# Reading a minibinder's interface with alpha-acetolactate decarboxylase

The starting design is a 71-residue minibinder that lays its second and third helices against alpha-acetolactate decarboxylase from Cytophagales.

Target sequence: MKTYTCLAAALIMLASCRHTNAPAETTPANAAAVPNDFLFQYSIIDALLAGVFDGDLPVGKLKEHGDFGIGTFNGLDGEMIVINGKVMKMRANGEIREVPDTVRTPLAFVKFFRPDTVLTIPGPAVTYEKLKTLLSPYLNENKMYAVRLKGNFRKVEARSVAPAPKPYPELAAYLAAGGQTSFSFSDTRGTCIGFVSPVYTARTNVPGYHLHYIDESMRQGGHVFGFEADTLSVEIDRIQGFTIELNTHKDYDKADLDKNRKEELKTVEQKE

Starting binder: DEDERRIMARYRRFMREAPEKGEASDEEFVDLLVELVEIFLKRGPRDEELREHARRISLEMLREYAELKRQ

The predicted pose of the binder on its target:
């Protein structure tokens, strides 16, 4: 079901005219919420790989499309994590803070998180790779999912990207030249969130698992390369569809989006 | 099919021995579950009947182990 954000007033008017018992599927219980389980995506991953580190979408507008997500910020200034409707910036210097609504993003993925599957995986020694195997029977290879993992992590291997100077380099080269900080967090309690995307979304999204971490105190976090966890709470939300709003920044128009960047993406998102 | 029977026999032995192992059994449980899922993925990663079977068995093992640990 698609969201009609402008419909809040219309739905209120329609609700005030109704006297029937609300059925579960069409009830006004979701009148103010996004009516669908769609991913909203601003820009595409290949644009970021090509060095398009600026976008025109403010975080305040991004939040109209979801309360859960990941991304980055203009100038490649840190990792974005959207958790419980708060947009947090996790910077390469280790600083984490909530950003003002006027801050802009060149790439973001959000939705309203509505899990339909809940699992508890007993620890210890639940590695990222073991988790991917354990979840595979619940994840069809052709469908897209949002996932949330909560627990105690003996180790989290993460990174945060650093703000890039203009003129912007291509992403893989920039990161190889030191445009990121790696973190190894020990004995940390927190949350990983993100998406599991099918192979056919390549060029626009990151195929496979794409997760960001933040701890309970909101002092540690970043883009996840790996972890080892104790008992994990796992929530899975099947995505019904997705919408891409293309970046309107002039740098997007100039980018070489024809180039095959598959190997660049693997270098950037999977292993250092 | 024969790999599945082998893994399930290992799982049944594991469940009998697990109360004596305490927390050490949790890692062994996860490894057994990973092995089981990998067997199904190798046979037919796009076979929906095998996927449903793998899902059903993995949920049952998770439930049974959680119940054992509550005792």
């Amino acid at each position: 079901m698609k969201t009609y954000t402008c419909l809040a007033a219309a739905l209120i008017m329609l609700a005030s005219c109704r006297h029937t018992n609300a059925p579960a599927e069409t009830t006004p219980a979701n009148a103010a919420a996004v009516p669908n389980d769609f991913l909203f995506q601003y820009s595409i991953i290949d644009a970021l790989l090509a060095g398009v580190f600026d976008g025109d979408l403010p975080v305040g507008k991004l939040k109209e499309h979801g309360d859960f997500g990941i991304g980055t910020f203009n100038g490649l200034d840190g990792e974005m994590i959207v958790i419980n409707g708060k947009v947090m910036k996790m910077r390469a210097n280790g600083e984490i803070r909530e950003v003002p609504d006027t801050v802009r993003t060149p790439l973001a993925f959000v939705k309203f998180f509505r899990p339909d599957t809940v699992l508890t995986i007993p620890g210890p020694a639940v590695t990222y790779e073991k988790l991917k195997t354990l979840l595979s029977p619940y994840l069809n290879e052709n469908k897209m999912y949002a996932v949330r993992l909560k627990g105690n992590f003996r180790k989290v291997e993460a990174r945060s990207v650093a703000p890039a100077p203009k003129p912007y380099p291509e992403l893989a080269a920039y990161l190889a030249a030191g445009g990121q900080t790696s973190f190894s967090f020990s004995d940390t309690r927190g949350t990983c969130i993100g998406f599991v995307s099918p192979v056919y979304t390549a060029r626009t999204n990151v195929p496979g698992y794409h997760l960001h971490y933040i701890d309970e105190s909101m002092r540690q976090g970043g883009h996840v390369f790996g972890f080892e966890a104790d008992t994990l709470s796992v929530e899975i939300d099947r995505i019904q569809g997705f919408t891409i709003e293309l970046n309107t920044h002039k740098d997007y128009d100039k980018a070489d989006l024809d180039k095959n960047r598959k190997e660049e993406l693997k270098t950037v998102e999977q292993k250092e | 099919d024969e790999d599945e029977r082998r893994i399930m026999a290992r799982y049944r032995r594991f469940m009998r021995e697990a109360p004596e192992k305490g927390e050490a059994s949790d890692e062994e449980f996860v490894d057994l579950l990973v092995e089981l899922v990998e067997i199904f993925l190798k046979r037919g990663p796009r076979d929906e009947e095998l996927r449903e079977h793998a899902r059903r068995i993995s949920l049952e093992m998770l439930r049974e182990y959680a119940e054992l640990k509550r005792q």

The binder's helix 2 runs from the target's Pro122 loop along the target helix spanning Lys130 to Tyr138. A connecting loop reaches target Glu141 and Asn142, and helix 3 returns across target Pro137, Tyr138 and Ile121. All structures and outcomes here are computed, not measured. Each round is compared with the reference, the best design so far.

## Round 1: Pro45Val

Pro45, in the binder's connecting loop, only grazes target Glu141. How does a valine here stack up against the reference?

Far behind it in predicted binding, and the binder can no longer be placed reliably. Proline restricts the backbone, so it may hold the turn that aligns the two helices.

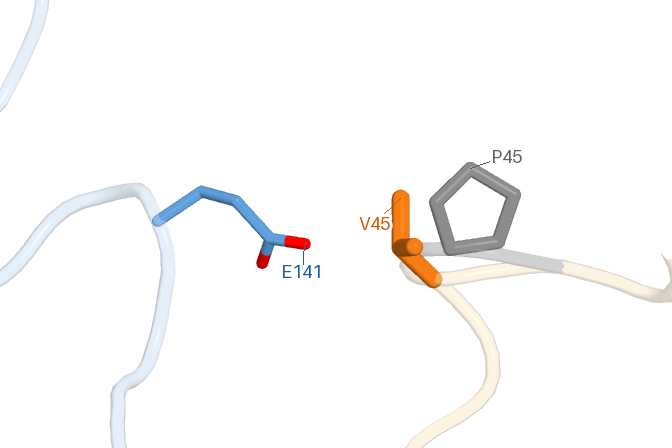
Pro45Val laid onto the earlier pose near target Glu141, with the old side chain gray, the new one orange and the target blue. Throughout, dashed lines are the polar contacts of just the one model drawn; the discussion ignores those that don't recur across predictions.

## Round 2: Arg51Asn + Arg55Lys

From helix 3, Arg51 hydrogen-bonds to the backbone of target Ser136 and Leu139, and Arg55 to that of target Pro137. Does replacing both gain or sacrifice binding strength?

It sacrifices a great deal of predicted strength, leaving no dependable pose. Asparagine is shorter and lysine offers fewer hydrogen bonds, so either could be responsible.

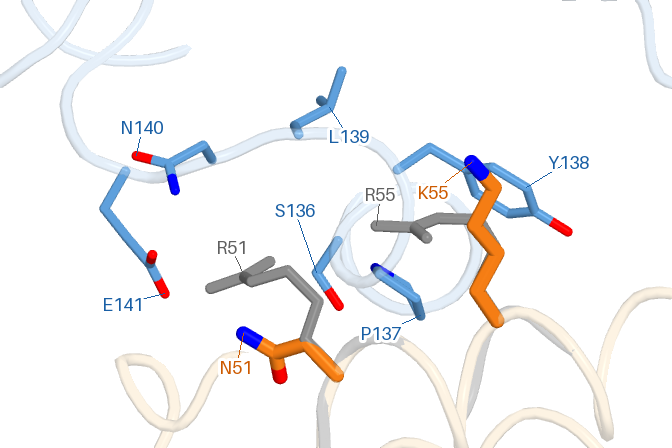
Arg51Asn + Arg55Lys laid onto the earlier pose beside target Ser136 through Glu141.

## Round 3: Phe29Leu

Phe29, in helix 2, rests against target Pro122. Is a leucine variant worth synthesizing for tighter binding?

No, it is predicted to bind worse. Leucine only brushes that proline, and binder Leu62 shifts onto it from target Ile121. An aromatic face probably covers the proline ring better.

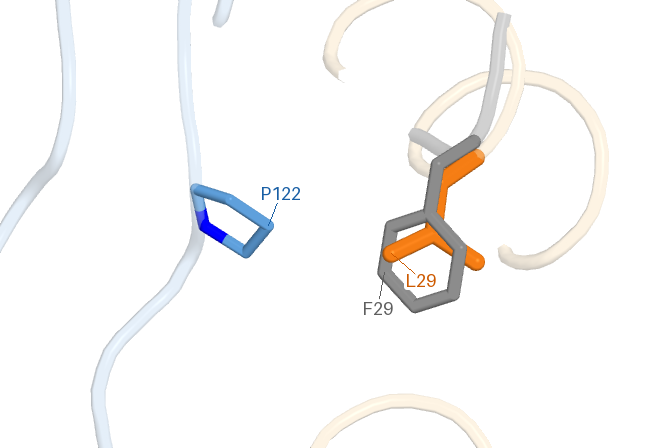
Phe29Leu beside target Pro122, with the old binder laid onto the new pose.

## Round 4: Glu23Leu + Asp31Thr

In helix 2, Glu23 skims target Pro124, and Asp31 forms a salt bridge with target Lys130. What is the effect of mutating both?

Neutral, as predicted binding goes, so the reference stays. Neither new residue keeps a steady contact, and binder Arg55 loses its bond to target Pro137. The salt bridge seems dispensable, perhaps because water competes for it.

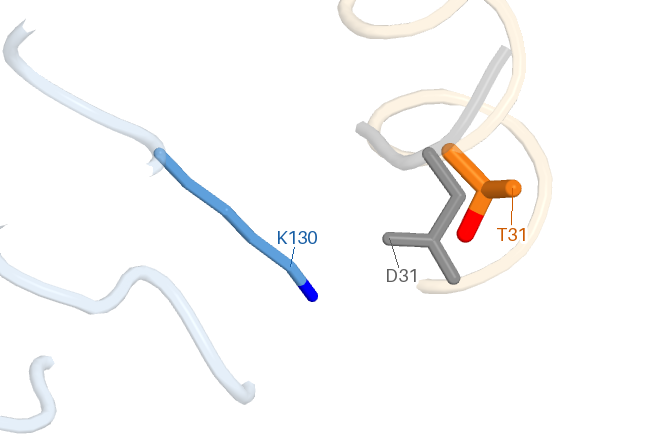
Asp31Thr beside target Lys130.

## Round 5: Glu23Asp + Phe29Ala

These mutations shorten the side chains facing target Pro124 and Pro122, respectively. Does binding go up, down or stay flat?

Down, in the prediction. Asp23 still skims target Pro124, but Ala29 loses its hold on the target. Together with round 3, this suggests the missing ring is the cause, though the mutations are not separated.

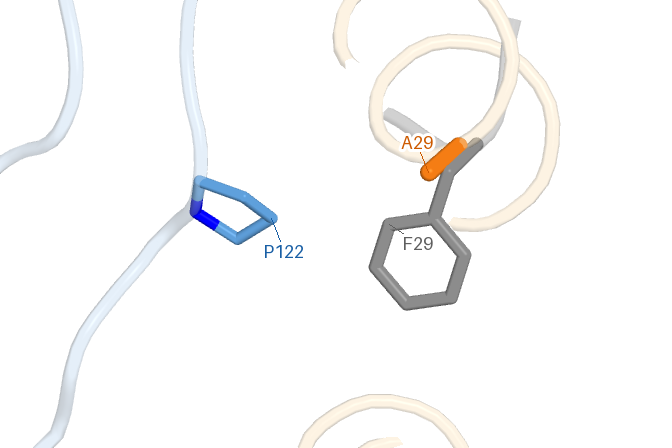
Phe29Ala beside target Pro122.

## Round 6: Leu68Phe

Leu68, near the end of helix 3, has no lasting contact with the target. With phenylalanine there, would the complex be more or less stable?

More stable, as modelled, and Leu68Phe is carried forward. The ring makes no steady contact either, and binder Val34 loses touch with target Thr133. The contacts do not explain the gain.

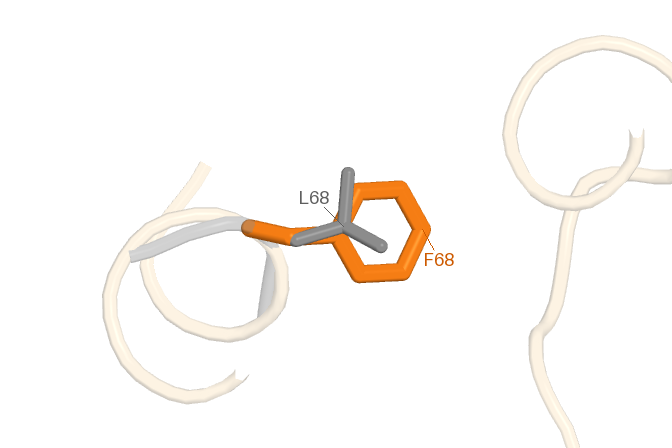
Leu68Phe, with the old binder laid onto the new pose and no target residue close enough to draw.

## Round 7: Asp26Tyr + Val34Glu

In helix 2, Asp26 lightly meets target Gly123 and Pro124, while Val34 sits against target Lys130 and Leu134. Where does this variant stand against the reference?

Behind it in predicted binding. Tyr26 lies along the target's Pro122 loop and hydrogen-bonds to its backbone, and Glu34 forms a salt bridge with target Lys130. But the pose shifts, and position 34 leaves target Leu134. The new bonds may not repay the lost nonpolar packing.

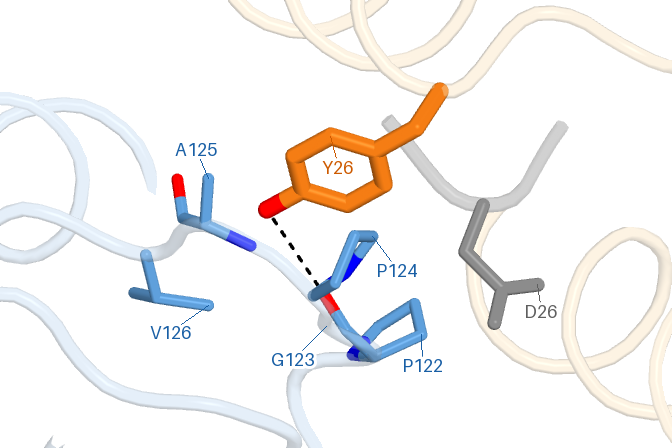
Asp26Tyr beside target Pro122 through Val126.

## Round 8: Glu60Thr + Glu67Thr

In helix 3, Glu60 has no regular target partner, and Glu67 just reaches target Thr5. Do threonines here add binding strength or sacrifice it?

They sacrifice much of the predicted strength, and the binder's placement becomes uncertain. The contacts offer little explanation, though threonine branches near the backbone and may destabilize the helix.

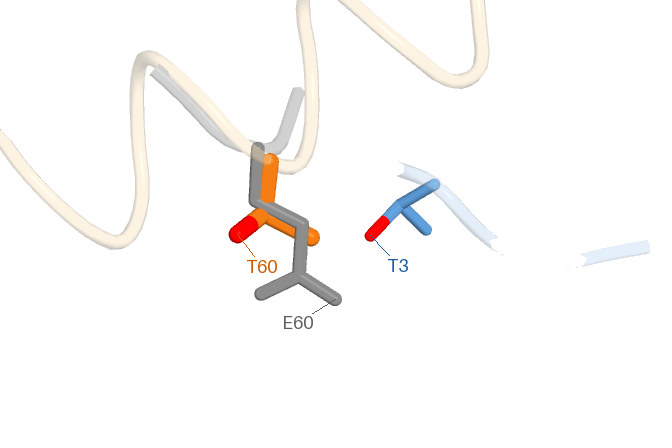
Glu60Thr laid onto the earlier pose near target Thr3.

## Round 9: Val37Thr

Val37, in helix 2, nestles against target Thr133 and Pro137. Is the similarly shaped threonine worth making for tighter binding?

No, this variant is expected to bind far worse. Thr37 touches the same residues, but the pose shifts and binder Arg55 loses its packing against target Pro137. Trading a methyl for a hydroxyl may loosen this patch, given the side chains now around it.

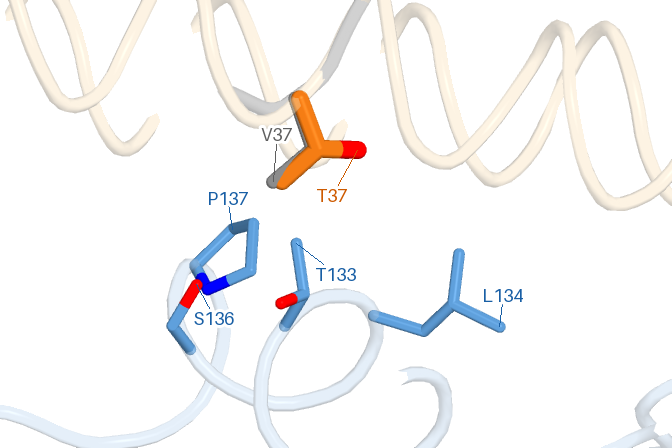
Val37Thr near target Thr133, Leu134, Ser136 and Pro137, with the old binder laid onto the new pose.

## Round 10: Lys42Arg

Lys42, late in helix 2, holds no steady target contact. What is arginine's effect?

Neutral for predicted binding, and the reference stands. Arginine keeps the charge and likewise finds no partner, which probably explains why.

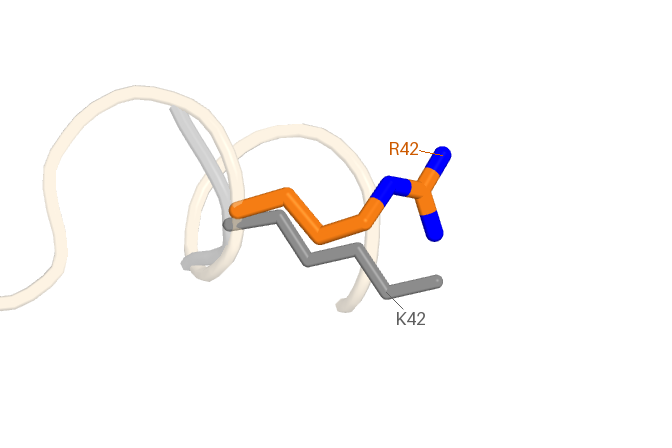
Lys42Arg, with no target residue close enough to draw.

## Round 11: Arg51Trp

Binder Arg51 lies against target Pro137 while bonding to the backbone of target Ser136 and Leu139. Up, down or flat with tryptophan?

Predicted binding goes sharply down. Trp51 leans on target Leu139 and Asn140 without those bonds, and binder Glu48 loses its hydrogen bond to target Asn140. As round 2 hinted, this backbone seems to need a long hydrogen-bond donor.

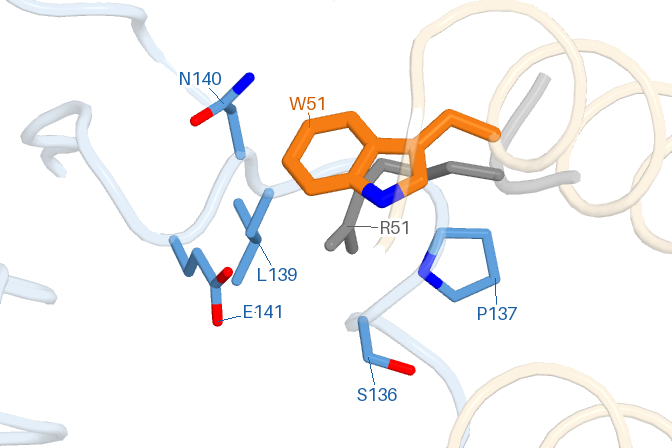
Arg51Trp beside target Ser136, Pro137, Leu139, Asn140 and Glu141.

## Round 12: Val37Thr + Ala54Tyr

Val37 and Ala54 meet target Pro137 from helices 2 and 3, with Val37 also on target Thr133. Would mutating both make the complex more or less stable?

More stable, by prediction, and both mutations join the reference. Thr37 and Tyr54 keep those partners, while binder Phe40 now settles against target Ser136 and Pro137, and binder Pro45 against target Glu141. Since Val37Thr alone fares far worse, tyrosine makes the difference, perhaps by filling space around the target proline. Whether threonine helps alongside it is untested.

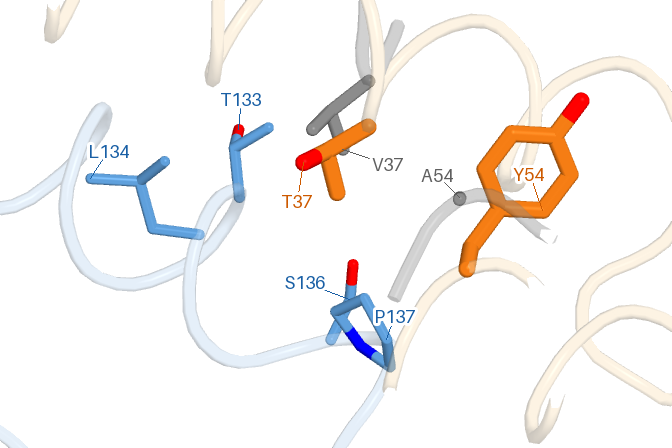
Val37Thr + Ala54Tyr beside target Thr133, Leu134, Ser136 and Pro137.

## Round 13: Ser58Asp

Ser58, in helix 3, touches target Tyr138 and hydrogen-bonds to it. How does aspartate compare with the reference?

It falls far behind in predicted binding, with no trustworthy pose. A larger, charged group is probably hard to bury against that ring.

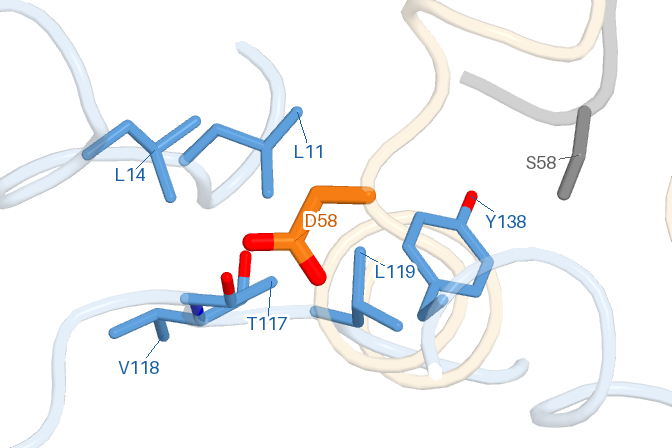
Ser58Asp laid onto the earlier pose near target residues including Leu119 and Tyr138.

## Round 14: Phe68Trp

Binder Phe68 has no settled contact with the target. Does tryptophan gain or sacrifice binding strength?

Predicted strength improves, making this the reference. Trp68 also lacks a steady contact, although binder Glu23 now rests on target Pro124. Larger rings may steady the binder's own fold, but the contacts cannot establish that.

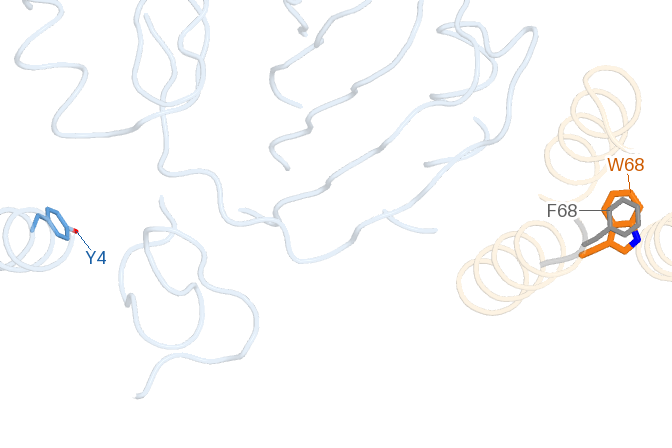
Phe68Trp near target Tyr4.

## Round 15: Phe40Thr + Arg46Lys

Phe40, in helix 2, covers target Ser136 and Pro137. From the loop, Arg46 forms a salt bridge with target Glu141 and a hydrogen bond with target Asn142. Is this variant worth synthesizing?

No, it is predicted to bind far worse. Thr40 hardly reaches the ring's former partners, and Lys46 keeps the salt bridge but loses the hydrogen bond. Either loss could matter, and new contacts with target Thr133 apparently do not compensate.

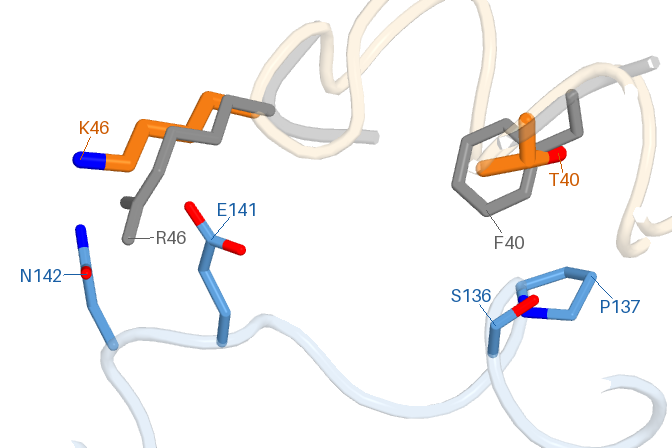
Phe40Thr + Arg46Lys near target Ser136, Pro137, Glu141 and Asn142, with the old binder laid onto the new pose.

## What this target wants

The best design comes from round 14. It carries Val37Thr + Ala54Tyr + Leu68Trp and is predicted to bind far better than the start, with a confidently modelled interface.

Final binder: DEDERRIMARYRRFMREAPEKGEASDEEFVDLLVELTEIFLKRGPRDEELREHYRRISLEMLREYAEWKRQ

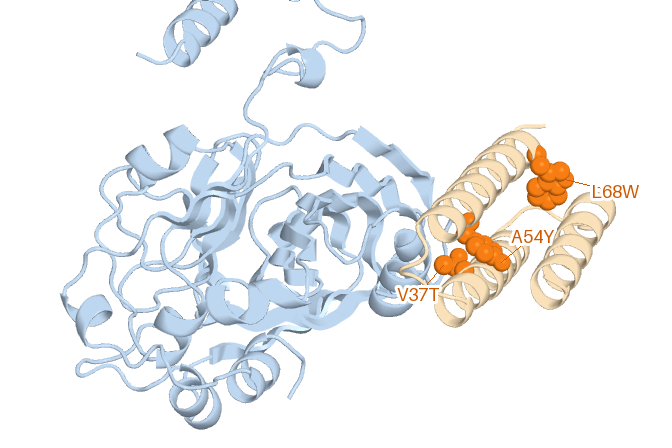
The final complex, with the target pale blue, the binder pale orange and the side chains of Thr37, Tyr54 and Trp68 as orange spheres.

The predictions favor aromatic cover for the target's prolines: binder Phe29 on Pro122, and binder Phe40 and Tyr54 around Pro137. They also favor nonpolar side chains, binder Leu33 and Val34, against target Leu134. The preferred polar contacts run from binder Arg51 to the target backbone, from a small, neutral Ser58 to target Tyr138, and possibly from Arg46 to target Glu141 and Asn142. Support for positions 34, 40 and 46 comes only from paired mutations, and Leu33 is never varied.

Elsewhere in the binder, they favor proline at 45 and a large aromatic at 68. They disfavor shrinking Phe29, replacing Arg51, putting aspartate at 58, placing threonines at both 60 and 67, and using Thr37 without Tyr54.